# Mutating a nanobody against a Neisseria DUF4410 protein

The target is a DUF4410 domain-containing protein from Neisseria.

Target sequence: MKKHTIFLAAALAAASASATEIHIAHSIPYQDESRIDRRITSECTKIGEFMSESVAKNAAKQGITVVRTAEDLSGQHTYAKIEIDSAVSAGSAYIGHSKSISIYAELIENGEVVRKTSLTRHSGGGFMGGFKGSCAVLNRTANVLGKDIAKWLGGQESR

Starting nanobody, numbered sequentially: QVQLVESGGGSVQAGGSLRLSCAASGQTGEILGWGWFRQAPGKEREGVAALDLVFDEAYYADSVKGRFTVSLDNAKNTVYLQMNSLKPEDTALYYCAAEVDILLSPTVASSITYWGQGTQVTVSA

Modelled complex:
């Protein structure tokens, strides 16, 4: 007893997200750590992690999904191989504390390098040095450089 | 070129409050951070407060923590320093600074710091 309408529950199809995920290292490595001042490599251990986090965060603002992994990137269809070429902390209380980070990056799709770039960011000394230690300033420089890398992932061509 | 203009300095009795303002004008580019600095006669310039816009963090010197507050009105390109519970040792010339992102080439960028002229704060006992 009681006739009533069958309500069909509409299955919600999850819209397929981005067709492409770009994999990067969880912490961006040095190309050659032996060429970097040992105080930087031994004391400022988070530069690569801050850079990697920044790439993913800023790429997401552009609708680009970046996946950070501790595993080997070469097994992925699409990845960016990013390496720190230089990290410099120079100067004194008298002349200010210059910071500089340079990276090289390749975007690889299906085993081929499809784009490449080199990016450099300098940070003038003195301003944040009154509030931050030297490693904090380098981490900050790495963060801003990660934003530059994300812009490059979004369409800047190699030079 | 970026120009920074401070205002809001003056004389106040100990325990009083002042609010400093610093407005940026000109070709500002992206501002990565703001700072307040002070210099008392015969002393070195010292950092008072900063806004790090890269990490969205505020920093304060230990001597002003809990009494001073830095804030930003992005629409006006203006940073503020609210100074409460002022002490005679807060007497100084107060400077604003801004860190501006400058693109030197398509692949090289640098930050440049610009400074204001300063505004005097005098706290009488």
């Amino acid at each position: 007893m009681k006739k009533h309408t069958i309500f069909l529950a509409a299955a919600l199809a999850a819209a397929s997200a981005s067709a492409t995920e770009i994999h990067i290292a969880h912490s961006i490595p040095y190309q050659d750590e032996s060429r970097i001042d040992r105080r930087i490599t031994s004391e400022c251990t988070k530069i690569g992690e801050f850079m990697s986090e920044s790439v993913a965060k800023n790429a997401a603002k552009q609708g680009i999904t970046v996946v950070r992994t501790a595993e080997d990137l070469s097994g992925q269809h699409t990845y960016a191989k990013i390496e720190i070429d230089s990290a410099v902390s120079a100067g004194s209380a008298y002349i200010g504390h210059s910071k500089s980070i340079s990276i090289y990056a390749e975007l690889i799709e299906n085993g081929e390098v499809v784009r490449k770039t080199s990016l450099t960011r300098h940070s003038g000394g003195g301003f944040m040095g009154g509030f931050k230690g030297s490693c904090a300033v380098l981490n900050r420089t790495a963060n801003v450089l990660g934003k530059d890398i994300a812009k490059w992932l979004g369409g800047q061509e190699s030079r | 070129q970026v120009q920074l203009v401070e205002s809001g300095g003056g004389s106040v009795q100990a325990g009083g409050s002042l609010r400093l303002s610093c407005a940026a004008s000109g070709q500002t580019g992206e501002i990565l951070g703001w700072g307040w600095f002070r210099q008392a006669p015969g002393k070195e310039r010292e950092g008072v407060a900063a806004l790090d816009l890269v990490f969205d963090e505020a920093y304060y010197a230990d001597s002003v923590k809990g009494r001073f507050t830095v804030s930003l009105d992005n629409a006006k390109n203006t940073v503020y320093l609210q100074m409460n519970s002022l002490k005679p040792e807060d007497t100084a010339l107060y400077y604003c600074a801004a860190e501006v992102d400058i693109l030197l080439s398509p692949t090289v960028a640098s930050s440049i710091t610009y400074w204001g002229q300063g505004t005097q704060v005098t706290v009488s006992a």

All structures and outcomes here were computed rather than measured, so every statement about binding is a prediction.

## Step 1: W34L+E99D+T107I

W34L+E99D+T107I was predicted to diminish binding sharply, and no reliable pose emerged. E99, in CDR3, had lain against the target's F127 and formed a salt bridge with its R140. A shorter aspartate may not reach, but without a pose the cause remained open.

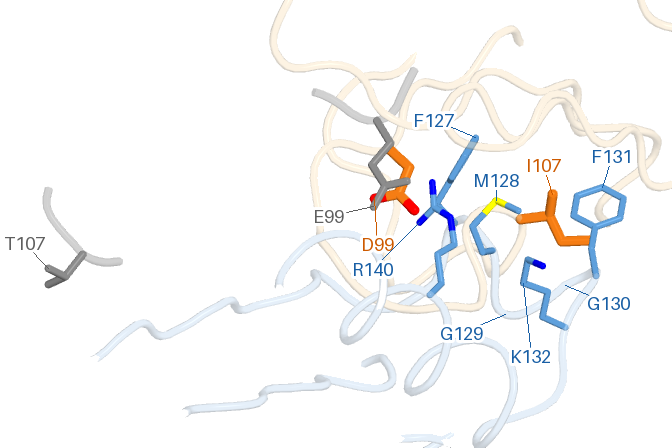
T107I and E99D laid onto the earlier pose near the target's F127 and R140, with old side chains gray, new ones orange and target residues blue. In every panel, a dashed line is a polar contact in that particular model; the description keeps to bonds found in a majority of the models.

## Step 2: A109S+S111N+T113V

With A109S+S111N+T113V, the modelled interface improved, and all three mutations were carried forward. This CDR3 stretch kept its backbone hydrogen bonds to the target's T120 and H122, and V113 still touched target F127. The longer, polar N111 added a hydrogen bond to target R121 and contact with S123, plausibly contributing to the shared gain.

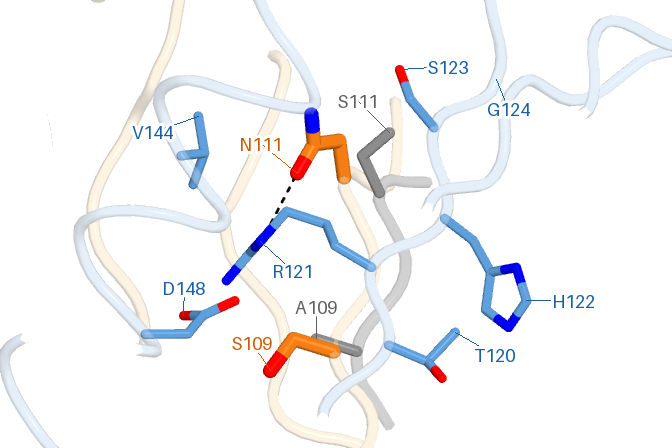
S111N and A109S beside the target's T120 to G124.

## Step 3: D52P+V108I

The predicted effect of D52P+V108I was negative. In CDR2, proline replaced the salt bridge to the target's R140 with a backbone hydrogen bond and lost contact with M128. I108 met target T120 as valine had, making the missing charge the likelier cause.

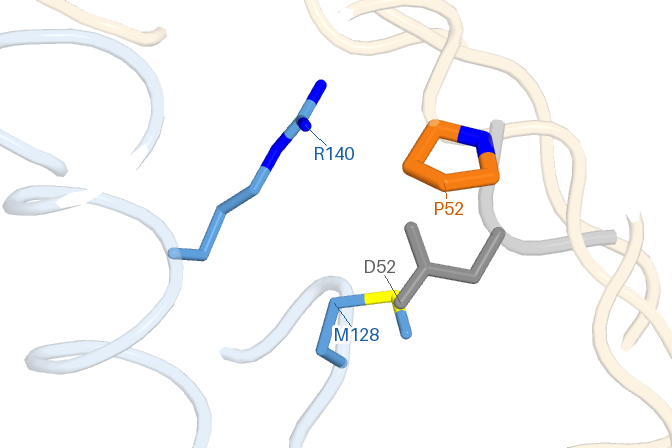
D52P with the target's M128 and R140.

## Step 4: F55D

F55D made the modelled interface deteriorate severely. The CDR2 ring had rested against the target's F50, N139, R140 and N143, whereas aspartate paired with K132. The nanobody also moved, and its F37 and A50 lost target F131, so the new salt bridge apparently did not repay the lost packing.

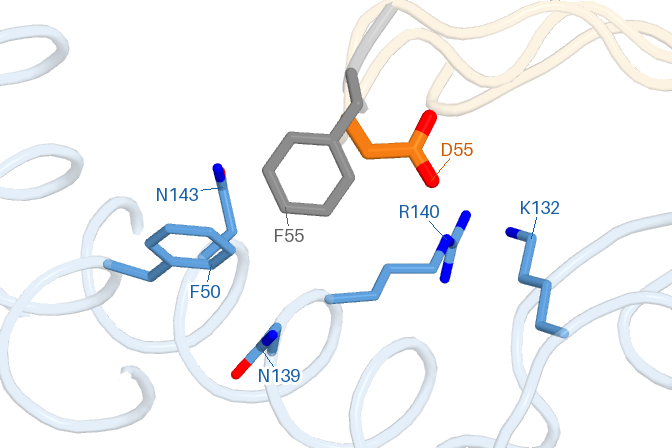
F55D among the target's F50, K132, N139, R140 and N143.

## Step 5: G33M+D101E+S110Y

G33M+D101E+S110Y had a strongly negative predicted effect. M33, in CDR1, pressed against the target's F127, M128 and R140, and Y110 reached its H122. E101 kept the salt bridge to target R121 but lost that to K147. The binder's D52 and V54 also lost contacts, suggesting that added bulk displaced CDR2.

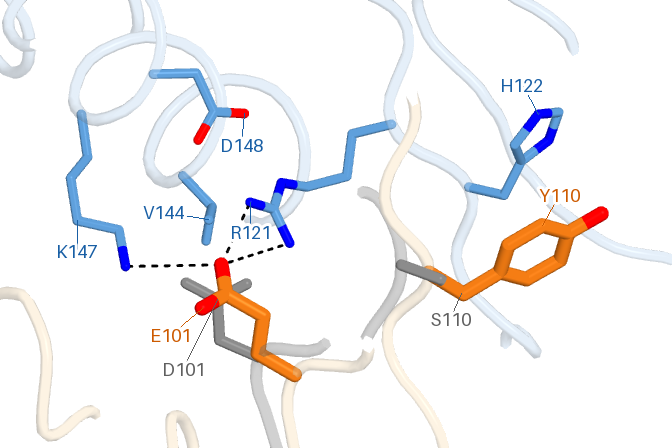
D101E and S110Y near the target's R121, H122, K147 and D148.

## Step 6: D101F

D101F was predicted to boost binding and joined the best design so far. Aspartate had formed salt bridges with the target's R121 and K147, but sat near the like-charged D148. Phenylalanine instead lay against target V144 and D148, while the binder's S109 gained hydrogen bonds to R121 and D148. Covering a hydrophobic patch and removing repulsion probably outweighed the lost salt bridges.

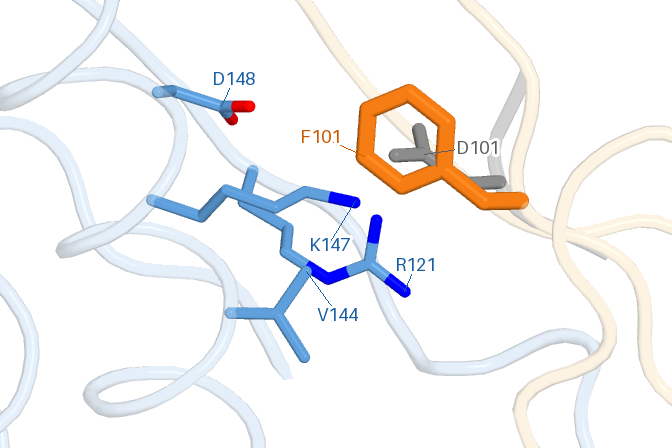
D101F among the target's R121, V144, K147 and D148.

## Step 7: L32T+Y59F+V108T

The modelled interface deteriorated greatly under L32T+Y59F+V108T. Position 32 lost its backbone hydrogen bond to the target's R140, and F59, lacking a hydroxyl, lost the hydrogen bond to K132. T108 touched target H122 instead of T120. Any of these could have mattered.

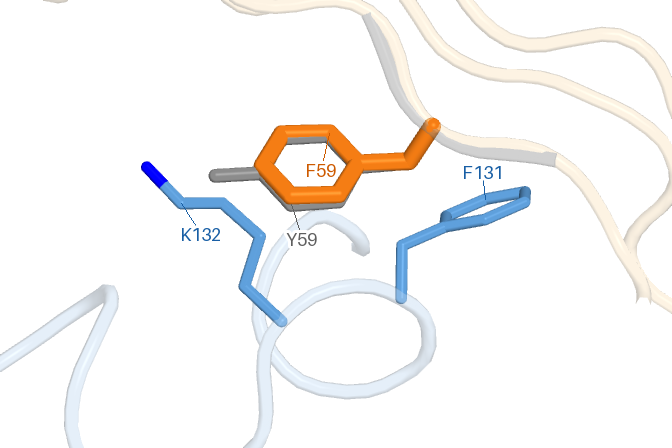
Y59F beside the target's F131 and K132, with the old binder laid onto the new pose.

## Step 8: D52N+V54L+L104Q

For D52N+V54L+L104Q, the predicted effect was strongly negative, with no dependable pose. D52 had paired with the target's K132 and R140, and V54 had nestled against its R140, N143 and V144. Neutralizing one and enlarging the other may have spoiled CDR2's fit; L104 had only grazed the target.

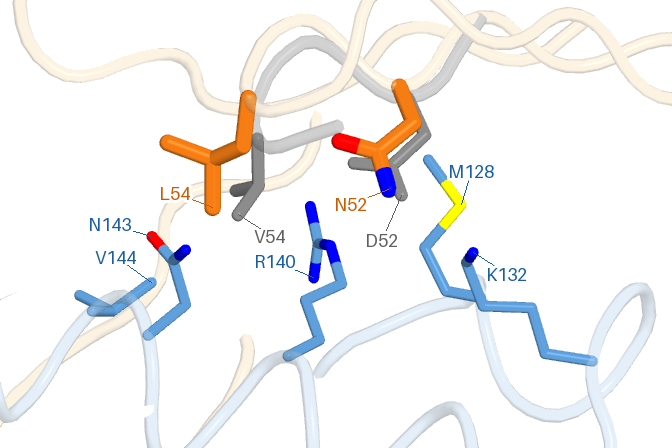
D52N and V54L laid onto the earlier pose near the target's K132, R140, N143 and V144.

## Step 9: G33A+S105N

G33A+S105N was predicted to diminish binding greatly. Alanine made firmer contact than glycine with the target's F127 and M128, while position 105 had no lasting contact before or after. The contacts did not explain the loss, though the loop may need glycine's small size or flexibility.

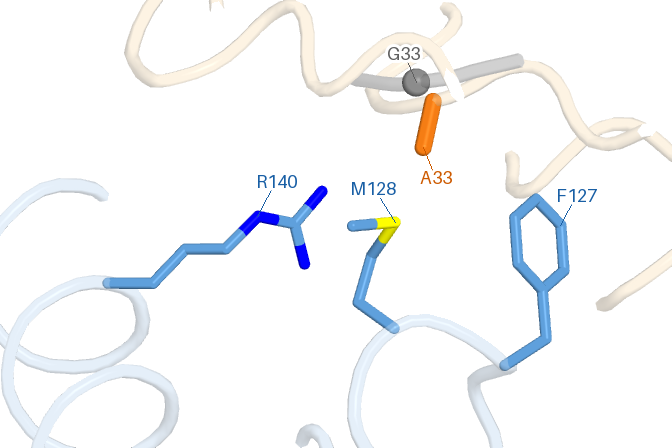
G33A near the target's F127, M128 and R140.

## Step 10: V108A

V108A had a negative predicted effect. Valine had rested on the target's T120, which alanine scarcely reached. A branched side chain probably covers this strand better.

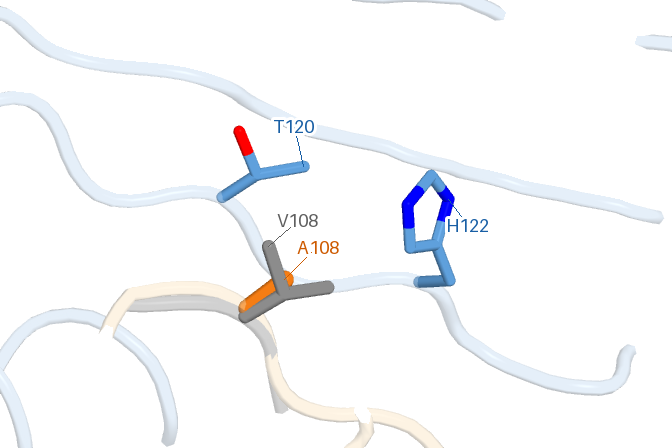
V108A beside the target's T120 and H122.

## Step 11: T107I

T107I left the modelled interface about as good as before and was not kept. Like threonine, isoleucine touched the target's L119 and held the backbone hydrogen bond to T120. This tolerance pointed toward W34L or E99D as the trouble in step 1, although the background differed.

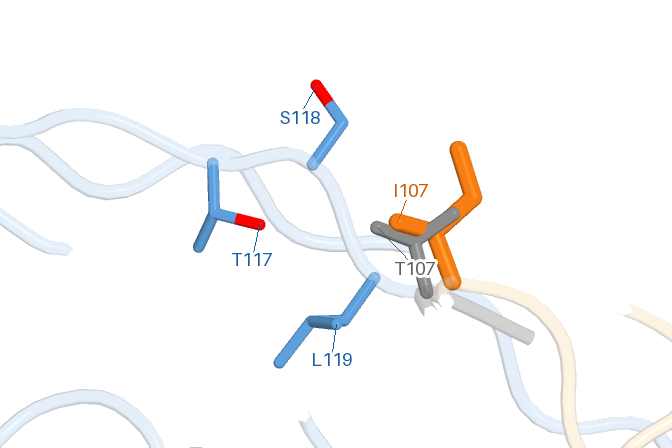
T107I alongside the target's T117, S118 and L119.

## Step 12: G33L+D52Y+S110A

G33L+D52Y+S110A was predicted to diminish binding drastically and yielded no trustworthy pose. Tyrosine removed the charge facing the target's K132 and R140, leucine added bulk nearby, and alanine removed the hydroxyl of S110, which had hydrogen-bonded to the backbone of target H122. Their effects could not be separated.

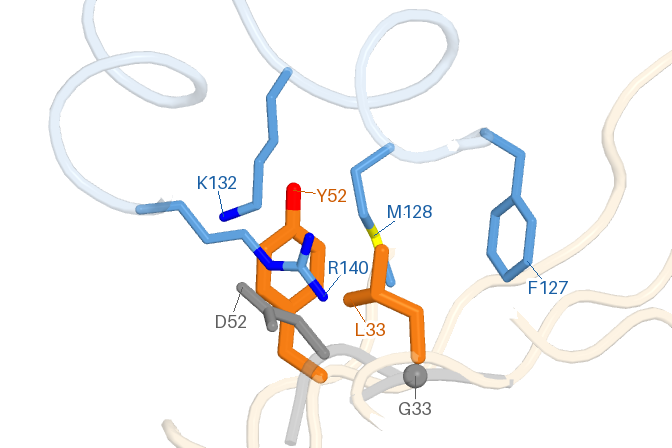
D52Y and G33L laid onto the earlier pose near the target's F127, M128, K132 and R140.

## Step 13: G33L+L51D

After G33L+L51D, the modelled interface deteriorated markedly. L33 pressed against the target's F127, M128 and R140, while D51 lost leucine's faint contact with M128. The binder's A50 and D52 also lost M128, so L33 may have crowded out its neighbours.

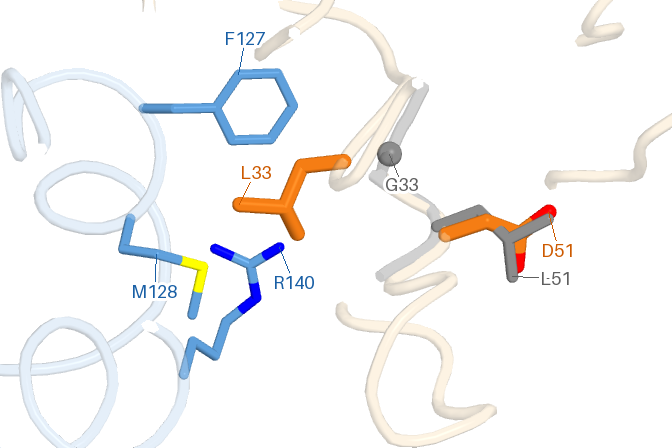
G33L and L51D near the target's F127, M128 and R140.

## Step 14: F101D+T107Y

The predicted effect of F101D+T107Y was negative. D101 regained salt bridges to the target's R121 and K147 but gave up the packing against V144, consistent with step 6. Y107 kept its backbone bond to target T120, while its side chain left L119 for R159.

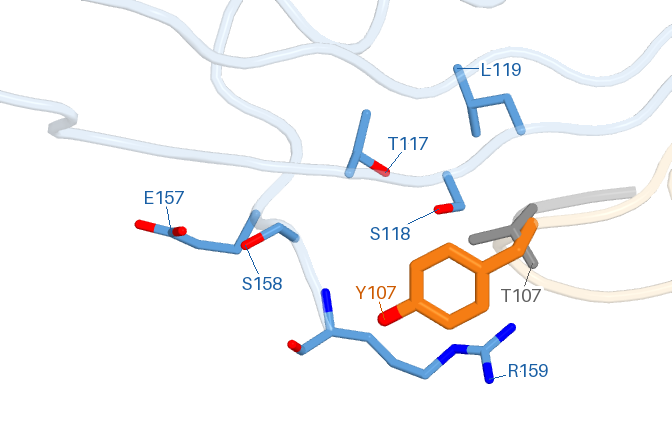
T107Y near the target's L119 and R159.

## Step 15: L32E+W34Y+P106Y

L32E+W34Y+P106Y caused the modelled interface to deteriorate steeply. Y106 gained a backbone hydrogen bond to the target's R121, and Y34 stayed marginal. As in step 7, position 32 lost its backbone bond to target R140 and the binder's E30 lost its salt bridge to K147, hinting that L32 holds CDR1 in place.

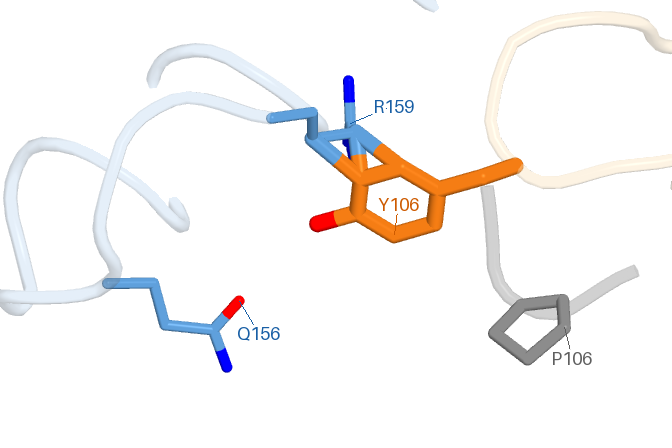
P106Y near the target's Q156 and R159, with the old binder laid onto the new pose.

## Step 16: F55D+I112K

F55D+I112K was predicted to boost binding, and both mutations were kept. D55 again traded the ring's packing for a salt bridge with the target's K132, but this time the binder's F37 and A50 held on to target F131. K112, like isoleucine, made no persistent contact. The reversal from step 4 could reflect I112K, the F101 acquired since, or both.

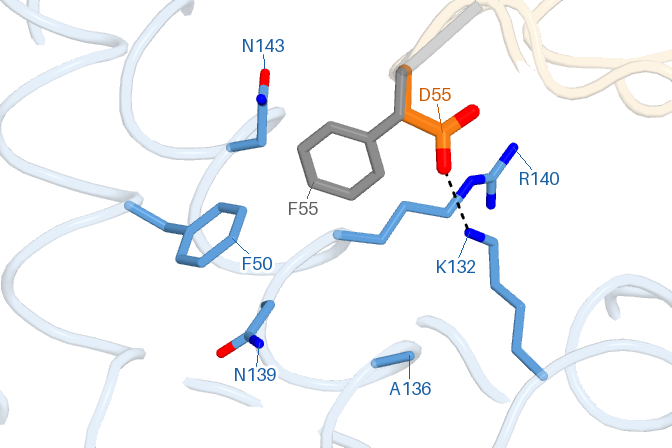
F55D among the target's F50, K132, N139, R140 and N143.

## Step 17: T107Y+S109E

T107Y+S109E had a large negative predicted effect. E109 formed a salt bridge with the target's R121 but sat close to its acidic D148. Both mutated positions lost their backbone hydrogen bonds to target T120, suggesting that the larger side chains pried CDR3 off the strand.

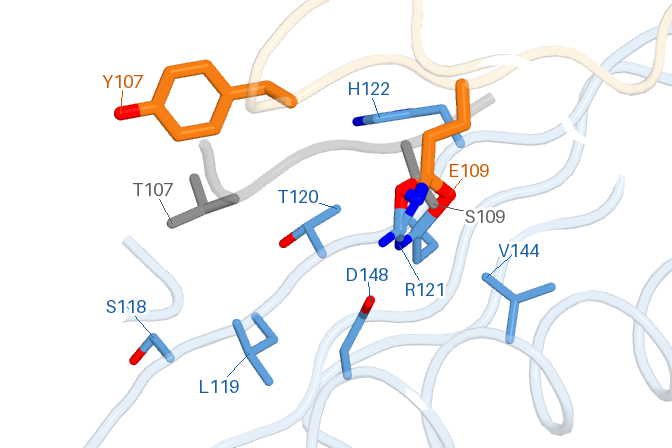
S109E and T107Y near the target's T120, R121, H122 and D148.

## Step 18: G33D+W34S+A98V

G33D+W34S+A98V was predicted to diminish binding substantially. D33 gained a salt bridge to the target's R140, but the binder's L32 lost its backbone bond to that residue. Positions 34 and 98 still only brushed target F127. Replacing glycine or removing the large tryptophan may have distorted CDR1.

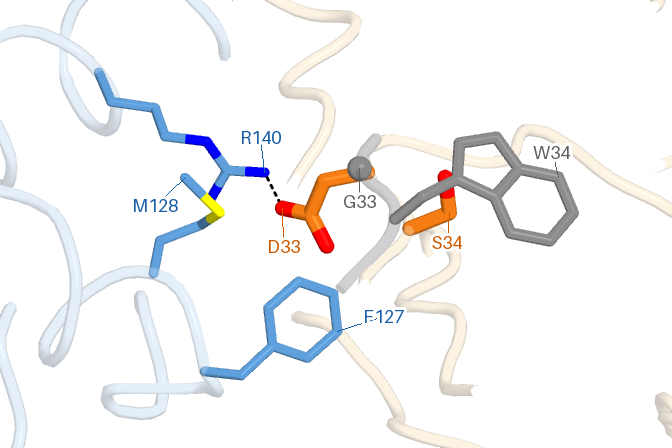
G33D and W34S near the target's F127, M128 and R140.

## What the predictions favor

The best design overall came from step 16 and carried F55D+D101F+A109S+S111N+I112K+T113V. Its modelled interface was confidently predicted and greatly improved over the start.

Final sequence: QVQLVESGGGSVQAGGSLRLSCAASGQTGEILGWGWFRQAPGKEREGVAALDLVDDEAYYADSVKGRFTVSLDNAKNTVYLQMNSLKPEDTALYYCAAEVFILLSPTVSSNKVYWGQGTQVTVSA

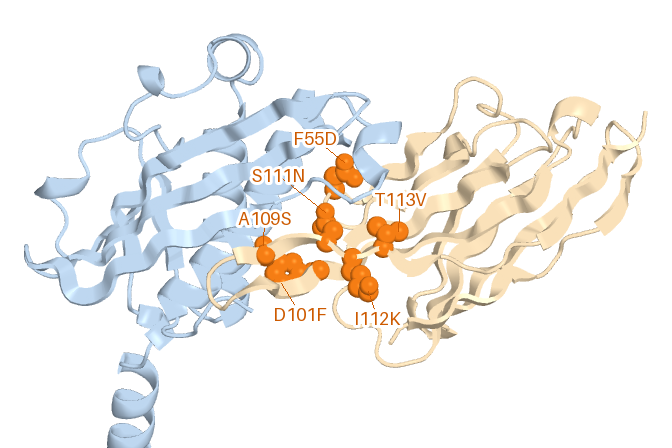
The final complex, with the target pale blue, the binder pale orange and side chains that differ from the start as orange spheres.

The predictions favored hydrophobic cover for the target's F127, M128 and F131, supplied by the binder's F37, A50, Y59, A97 and V113. The target's R140 and K132 suited acidic partners, namely D52 and E99, with D55 succeeding only in the later design alongside K112. Near target V144 and D148, phenylalanine at binder position 101 was preferred to an acid.

Along the target's T120 to H122 strand, the predictions favored CDR3 backbone pairing, with threonine or isoleucine at 107, valine at 108 and small polar residues at 109 to 111.

They argued against shrinking the binder's V108, placing tyrosine at 107 or putting an acid near target D148. Every variant replacing the binder's L32, G33, W34 or D52 also fared worse, though always alongside other mutations. A new salt bridge was not enough when the surrounding packing or backbone bonds gave way.